# A minibinder against phage minor structural protein GP20

The surface covered on phage minor structural protein GP20, from Eubacteriales, was a set of helices and connecting loops, with leucine, isoleucine and methionine side chains lying among charged ones. A 69-residue minibinder laid its two helices across it. All structures and statements about binding here came from computation rather than experiment.

Target sequence: MEEFKPITTQEALNAVIGDRVTKARASERKTVEEEFTQKYADYDSIKTTLTEKENRITELGKELEKAKSTGSTNDQTIKELQAKVQKYESDSVKTRIAQELGLDAGLANRLTGETEEDIRKDAEALKGIVGSTSVQRINYNPESTAKDEENAALKNMLQAMKGE

Starting binder sequence: SRRELRAARRRAREKLAEFERLHAEWEDVVENTPDGDLPANRRRRALFNQAAEAFLDWRDAMRLIRRLQ

The two are predicted to dock like this:
Amino acid sequence: MEEFKPITTQEALNAVIGDRVTKARASERKTVEEEFTQKYADYDSIKTTLTEKENRITELGKELEKAKSTGSTNDQTIKELQAKVQKYESDSVKTRIAQELGLDAGLANRLTGETEEDIRKDAEALKGIVGSTSVQRINYNPESTAKDEENAALKNMLQAMKGE
Amino acid sequence: SRRELRAARRRAREKLAEFERLHAEWEDVVENTPDGDLPANRRRRALFNQAAEAFLDWRDAMRLIRRLQ
Repeated sequence: MEEFKPITTQEALNAVIGDRVTKARASERKTVEEEFTQKYADYDSIKTTLTEKENRITELGKELEKAKSTGSTNDQTIKELQAKVQKYESDSVKTRIAQELGLDAGLANRLTGETEEDIRKDAEALKGIVGSTSVQRINYNPESTAKDEENAALKNMLQAMKGE
Repeated sequence: SRRELRAARRRAREKLAEFERLHAEWEDVVENTPDGDLPANRRRRALFNQAAEAFLDWRDAMRLIRRLQ
């Protein structure tokens, strides 16, 4: 029967109350520490996730800039090819019209116009000024004829220049 | 731009002056050369071709002037 000790004095009661208060505070501290530890662990997890998402945004930004640069390069190439095609078409039209009118091949690139009709009008006007003197492939022309043709062309050129 | 327009007008005047000089040289060769002088005939054709180039350059300058006005 040595284990039983009844509470018989004010000192014994105060000891029991003090022990219960101590245990209640210890229990509350443990609870608060567990809640803080859980919130702190959630904060670290969220911070890690945020860092991962920031890195992913950075990598996606780099991929986007690379894709924009590649797309810009392709657009540049298409524009260059379109310009080359337009130049070949324009040069082809000018060459054909010069050949049809008997103009010197060197004059084809001096023709201007937005349409084939405009280019043809320019070529006909130029032929009226200089075209007859470009007949170098006819070796039959006497030198007096070539001289007269040159004189007429020079006068036509001067008249065109003075009329401006 | 006004600077481009002034440059085009200057070029047109320069090419007109060049044409007139070459035309006068062409006339001098024709006037002072007997028929059948092959070197003189080559010079005459060269002067004509140079005058034609000056005319074409003048024409290009005038077209630019019209676009800029």

Each step applied one or more changes to the working design, meaning the best binder found up to that point, and was compared with it.

## The target helix around Leu154

The first step combined F19K and F48R, and the predicted consequence for complex formation was a large loss. Binder Phe19, on helix 1, had rested against target Leu154, Met157, Leu158 and Met161, while Phe48, on helix 2, had covered target Thr133, Glu150, Ala153, Leu154 and Met157. The variant could not be placed reliably and was dropped. Burying charges against this largely nonpolar surface was probably costly, though the two changes were not separated.

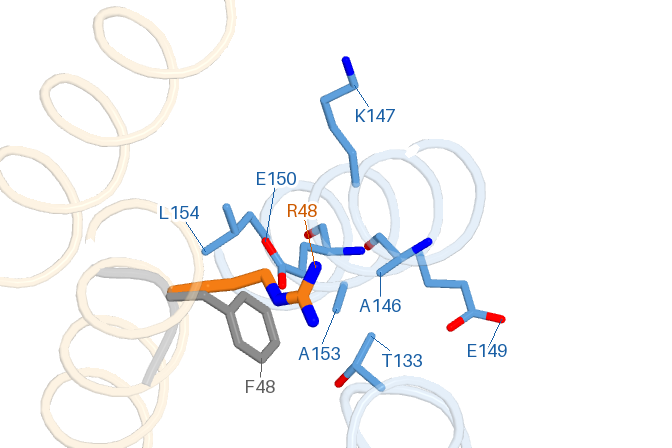
F48R laid onto the earlier pose near target Glu150, Ala153 and Leu154, with the old side chain gray, the new one orange and target residues blue. Throughout, dashed lines are the polar contacts of just the one model drawn; the text goes by what most predictions agree on, which may be fewer bonds.

## The charged patches at target Arg110, Asp122 and Glu143

The D57A and R59H variant was predicted to bind about as well as the working design. On helix 2, Asp57 had formed a salt bridge with target Arg110, which alanine only grazed. Binder Arg59 had bridged to target Asp122, hydrogen-bonded to the Arg110 backbone and leaned on Leu126; histidine kept just the Leu126 contact. Binder Leu56 also reached target Leu107. The lost polar contacts seemed dispensable in this setting, but neither change was kept.

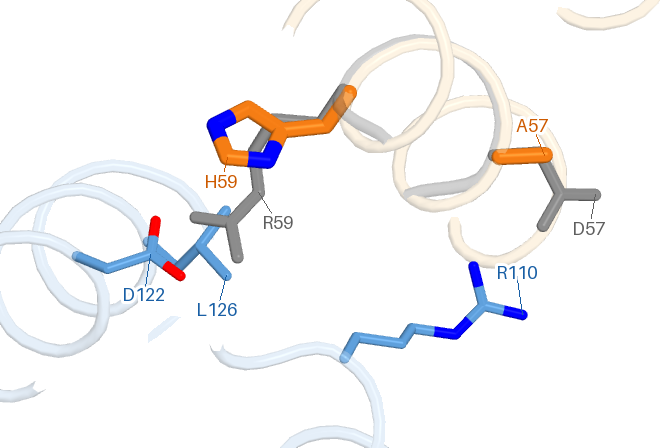
R59H and D57A near target Arg110, Asp122 and Leu126, with the old binder laid onto the new pose.

With N41V and R44A, the binder's modelled engagement was roughly preserved. Early in helix 2, Asn41 had touched target Glu143, and Arg44 had paired with target Glu143 and Glu150 while lying against Lys147. Ala44 found no lasting partner, and Val41 met target Glu34 in a different pose. Because the binder had moved, the tie said little about the value of those salt bridges in the original arrangement. The working design stayed as it was.

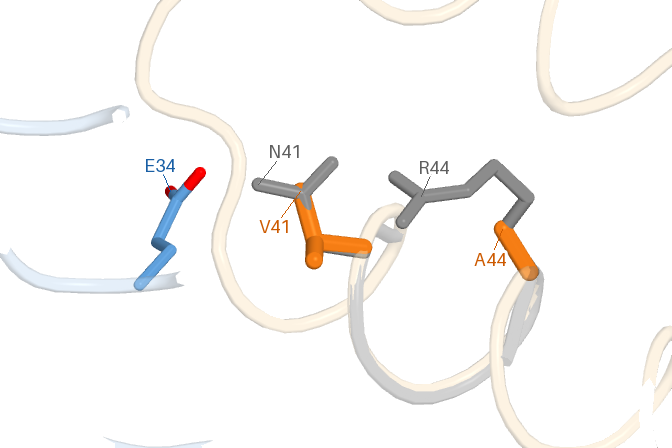
R44A and N41V with target Glu34, the old binder laid onto the new pose.

Judged against the working design, D57E with R59Y made little difference to predicted binding. Binder Glu57 retained the negative charge but scarcely reached target Arg110, and Tyr59 lay on target Leu126 without arginine's polar bonds. Elsewhere, binder Phe48 traded target Met157 for Ile138, Leu56 gained target Leu107, and Arg63 hydrogen-bonded to the backbone of target Arg110. A ring again appeared adequate at position 59, but the pair was not adopted.

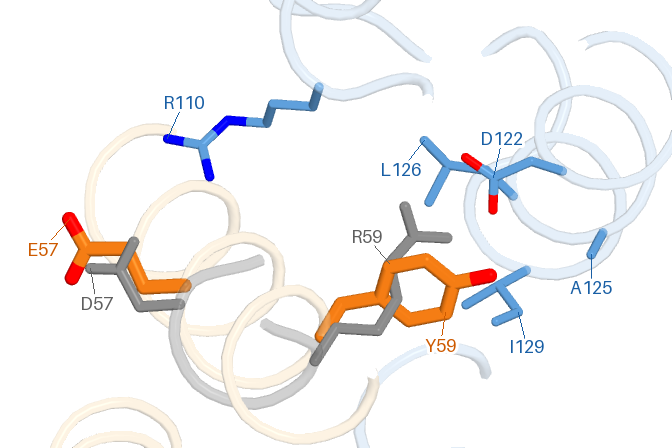
R59Y and D57E beside target Arg110, Asp122, Leu126 and Ile129.

Next came R63H, and the computed effect on complex formation was a gain. Late in helix 2, Arg63 had touched and hydrogen-bonded to target Thr112 and formed a salt bridge with Asp122. Histidine simply rested on Thr112. Binder Leu56 picked up target Leu107, while Arg59 lost its bond to the backbone of target Arg110. The contacts did not readily explain the gain, although a compact ring may have eased the crowding of positive charge beside Arg59. R63H was carried forward.

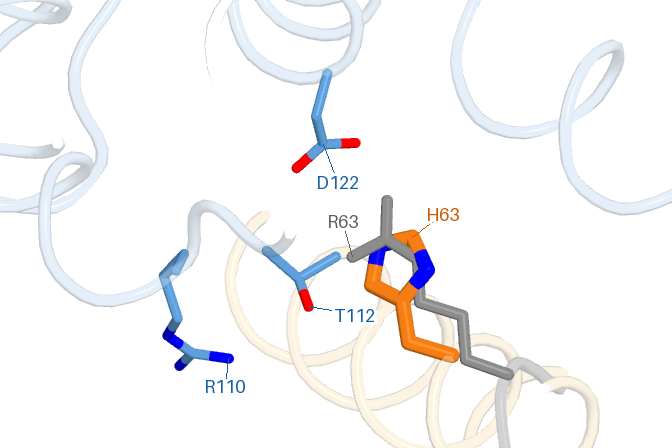
R63H beside target Arg110, Thr112 and Asp122.

The N41D variant was expected to bind about as avidly as the working design. Binder Asp41 touched target Glu143 as asparagine had, but now brought like charges together. Any repulsion seemed small, perhaps because binder Arg44 and Arg45 were close enough to offset it. Asn41 was retained.

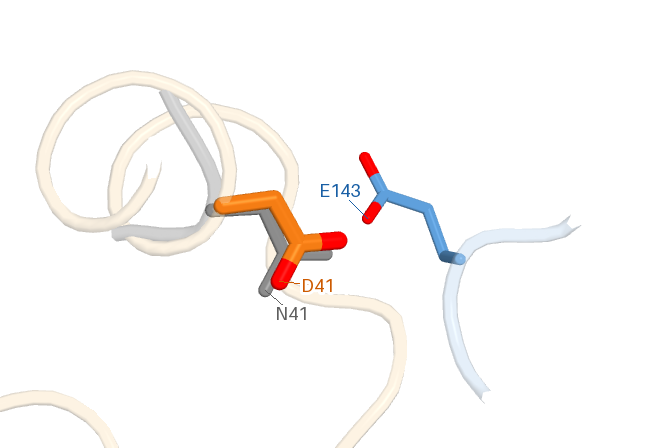
N41D beside target Glu143.

## The surface between target Leu126 and Met161, and its edges

When the binder took on W58L and R59K, its predicted engagement was severely impaired. On helix 2, Trp58 had covered target Met161 and Glu164, and Arg59 had joined target Asp122 and Leu126. No dependable pose emerged, and the pair was discarded. Leucine offers less surface than tryptophan, and lysine lacks arginine's broad, flat charged group, so either change could have contributed.

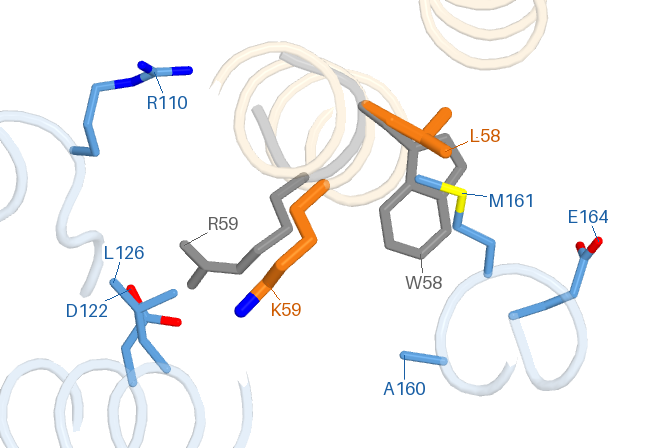
R59K and W58L with target Asp122, Leu126, Met161 and Glu164.

Compared with the working design, F55N greatly diminished modelled binding. Phe55, midway along helix 2, had spanned target Ile129, Met157 and Met161, whereas asparagine reached only the methionines. The pose shifted: binder Arg44 and Arg45 lost their salt bridges to target Glu143, which instead hydrogen-bonded to binder Gly36 and Asn41 and sat near the like charge of Asp35. A small polar side chain apparently could not replace a ring linking two target helices. Phe55 stayed.

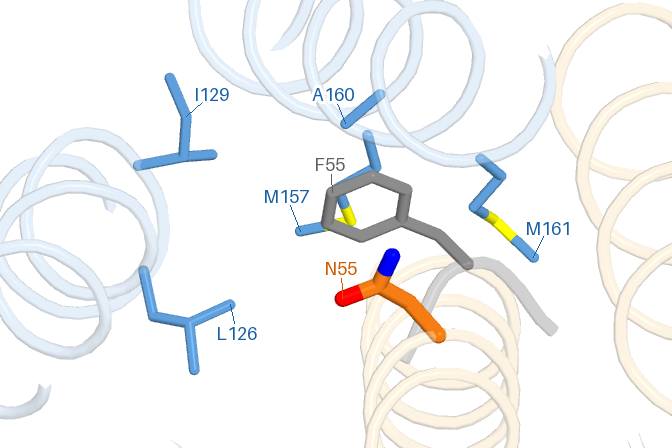
F55N among target Leu126, Ile129, Met157 and Met161.

For E53W, the predicted consequence for complex formation was a loss. Glu53, on helix 2, had made a salt bridge with target Arg110. Tryptophan lay against Arg110 and target Val135, and binder Phe48 gained target Ile138. The added packing seemed not to repay the lost charge pairing, and the change was set aside.

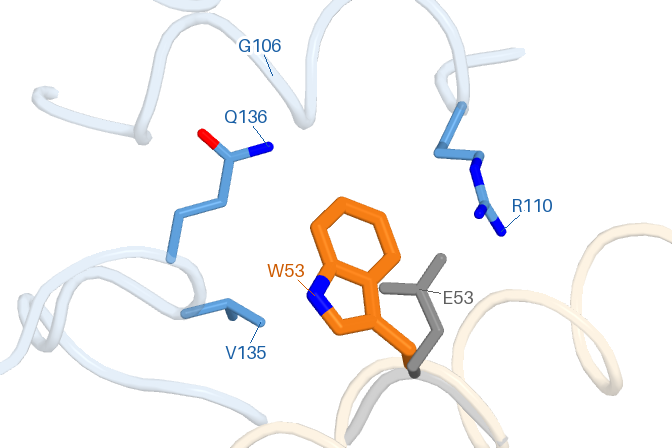
E53W near target Gly106, Arg110, Val135 and Gln136.

The F19L and R66G variant was predicted to bind less avidly than the working design. Binder Leu19 held target Met157, Leu158 and Met161 but no longer reached Leu154. Near the end of helix 2, Gly66 gave up arginine's salt bridge to target Glu164. Among other adjustments, binder Trp58 also left Glu164, while Phe55 gained target Val130 and Ala160. Reduced packing, the missing charge or glycine's weak preference for helices could each have mattered. Neither change was kept.

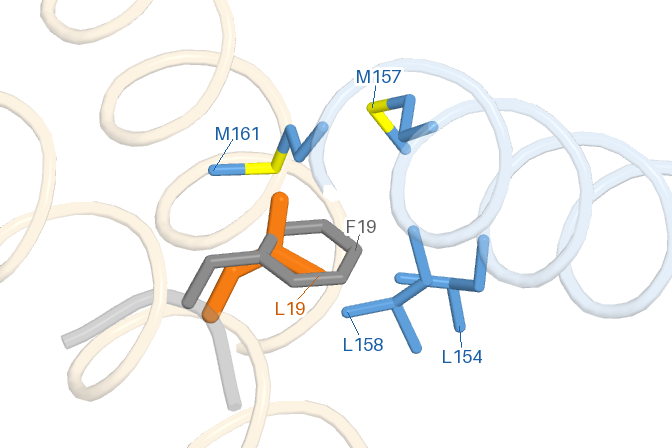
F19L against target Leu154, Met157, Leu158 and Met161.

With F55L and L56I, computed engagement was strongly impaired. Binder Leu55 still met target Ile129, Met157 and Met161. Its neighbour Ile56 stayed on target Arg110 and Leu126 but lost Leu107 and the backbone hydrogen bond to Arg110. Farther away, binder Arg44 and Arg45 again parted from target Glu143. Both changes conserved hydrophobicity, which suggested that shape mattered here too, although their separate effects were unknown. The pair was rejected.

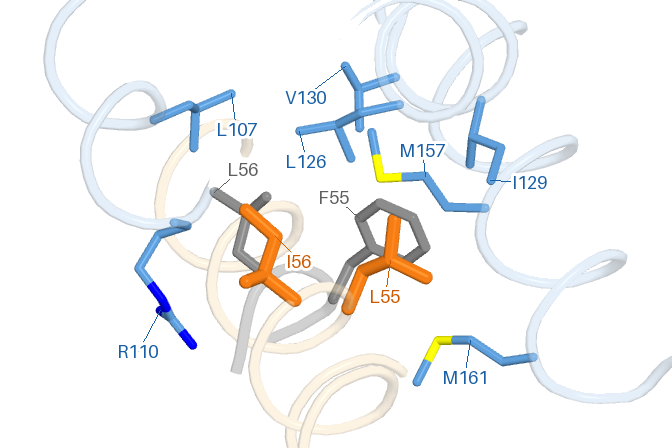
F55L and L56I among target Leu107, Arg110, Leu126, Ile129, Met157 and Met161.

Relative to the working design, G36P with A52W improved predicted binding. Ala52, on helix 2, had touched only target Met157; tryptophan extended to Leu107 and Val130 as well, and binder Phe55 added target Ala160. Position 36, in the binder's loop, had no persistent target contact before or after. Filling spare hydrophobic space was a plausible explanation, but proline might also have helped by stiffening the loop. Both changes entered the working design.

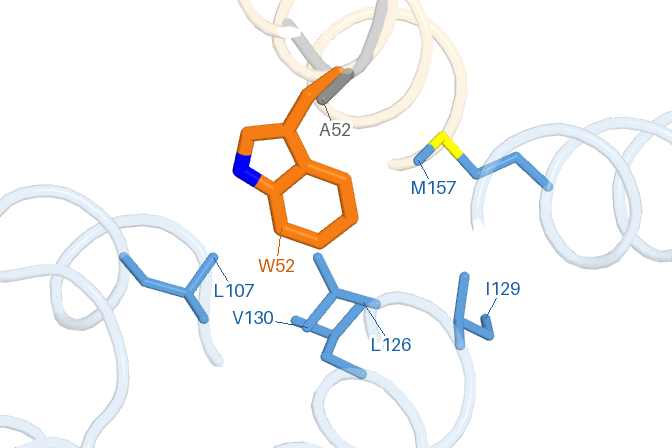
A52W among target Leu107, Val130 and Met157, with the old binder laid onto the new pose.

The following step paired F55L with R59W, and the modelled result for complex formation was a large loss. In a shifted pose, binder Leu55 kept target Met157 and met Leu158, but left Ile129, Ala160 and Met161. Binder Trp59 lost the salt bridge to target Asp122 and spread over Leu126, Ile129 and Met161. On helix 1, Leu16 and Phe19 both came away from target Met161. Redistributing bulk appeared to unseat the binder, and the pair was dropped. F55L had now featured in two large predicted losses, though never alone.

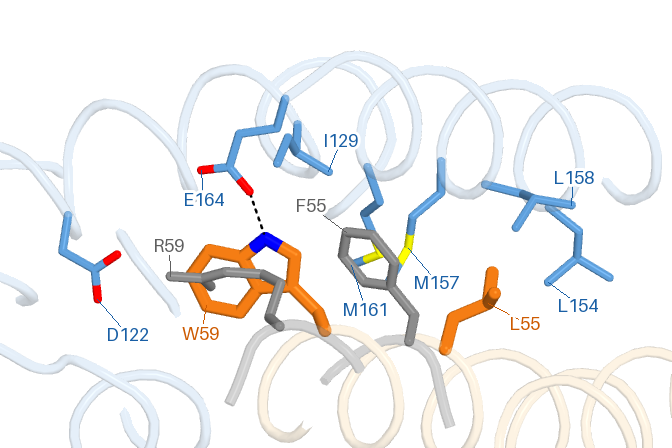
F55L and R59W near target Asp122, Ile129, Met157, Leu158 and Met161.

The R59A variant was expected to bind far less avidly than the working design. Alanine lost the salt bridge to target Asp122 and only brushed Leu126, Ile129 and Val130. Binder Trp52 moved off target Leu107 and Val130 onto Asp104, and Phe55 slipped from target Ile129. Since histidine and tyrosine had been tolerated, position 59 probably needed enough bulk to cover Leu126. Its charge may also have mattered more once binder Arg63 was no longer available to pair with Asp122. Arg59 remained.

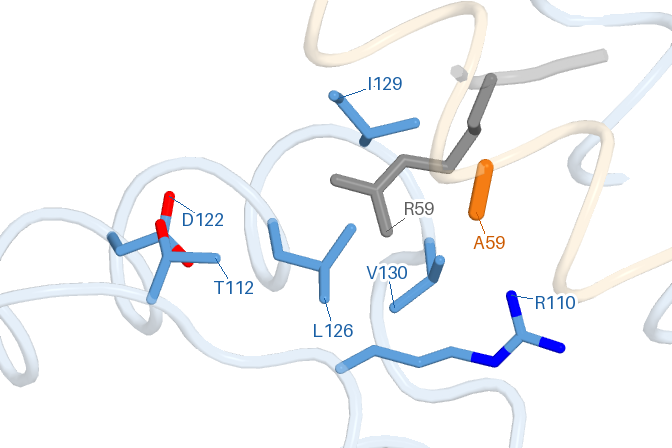
R59A near target Asp122, Leu126, Ile129 and Val130.

## Along the target helix from Glu143 to Met161

When the binder took on L16M and P34D, its predicted engagement was enhanced. Met16, on helix 1, lay against target Met161 just as leucine had, and loop position 34 made no stable target contact in either form. The contacts therefore did not explain the gain. A more adaptable methionine or an altered loop might have helped, and both changes were carried forward.

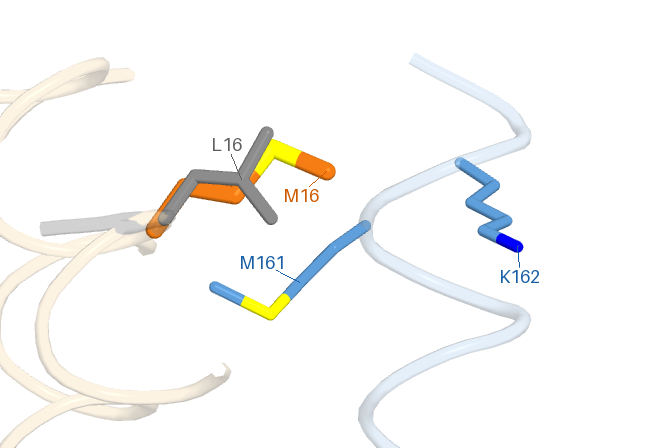
L16M beside target Met161 and Lys162.

Set against the working design, R44G with F48I sharply diminished computed binding. Binder Arg44 had paired with target Glu143 and Glu150, and Phe48 had nestled among target Val135, Ile138, Glu150, Ala153, Leu154 and Met157. The variant had no trustworthy placement and was discarded. An earlier variant lacking Arg44 had held level in another pose, which cast some suspicion on the loss of the ring, but glycine could also have weakened helix 2.

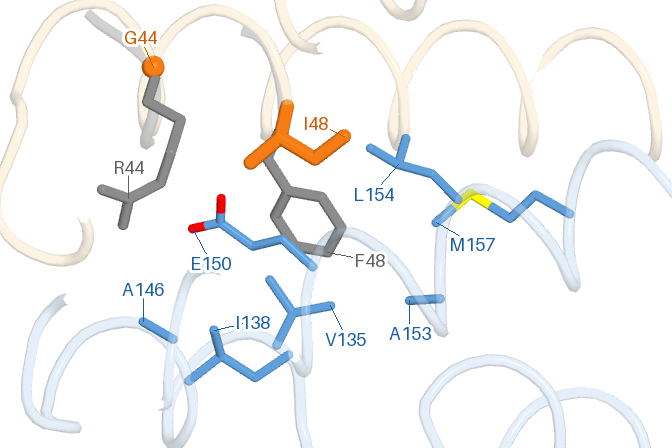
F48I and R44G laid onto the earlier pose near target Val135, Ile138, Glu150, Leu154 and Met157.

## The whole interface

The best design overall carried L16M, P34D, G36P, A52W and R63H. It was predicted to bind far better than the starting binder, and its interface was modelled with confidence.

Final binder sequence: SRRELRAARRRAREKMAEFERLHAEWEDVVENTDDPDLPANRRRRALFNQAWEAFLDWRDAMHLIRRLQ

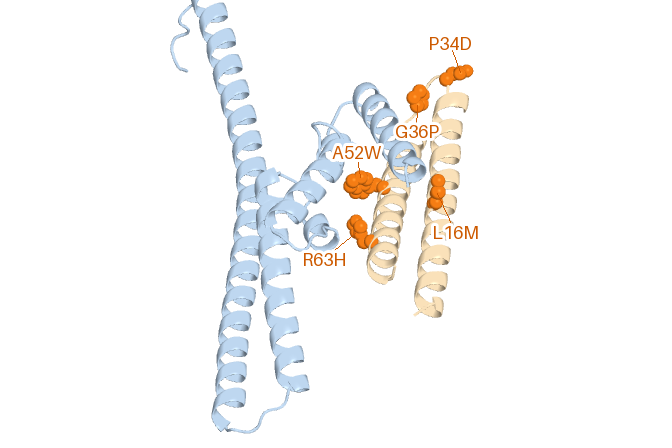
The final complex, with the target pale blue, the binder pale orange and side chains that differ from the start as orange spheres.

The predictions favored an aromatic centre on the binder: Phe19 and Phe48 around target Leu154 and Met157, Phe55 linking target Ile129 to Met161, and Trp52 reaching target Leu107 and Val130. Binder Met16, Leu56 and Trp58 extended this nonpolar face. Of these positions, only 55 was changed alone, so support for the others, and for loop residues Asp34 and Pro36, came from paired changes.

Around that centre, the predictions favored binder Glu53 facing target Arg110, Arg59 spanning target Leu126 and Asp122, His63 on target Thr112 and, less certainly, Arg66 facing target Glu164. Binder positions 41 and 57 appeared more tolerant. They argued against charged, polar or smaller replacements for the central phenylalanines, cutting position 59 down to alanine, and trading the salt bridge at position 53 for aromatic bulk.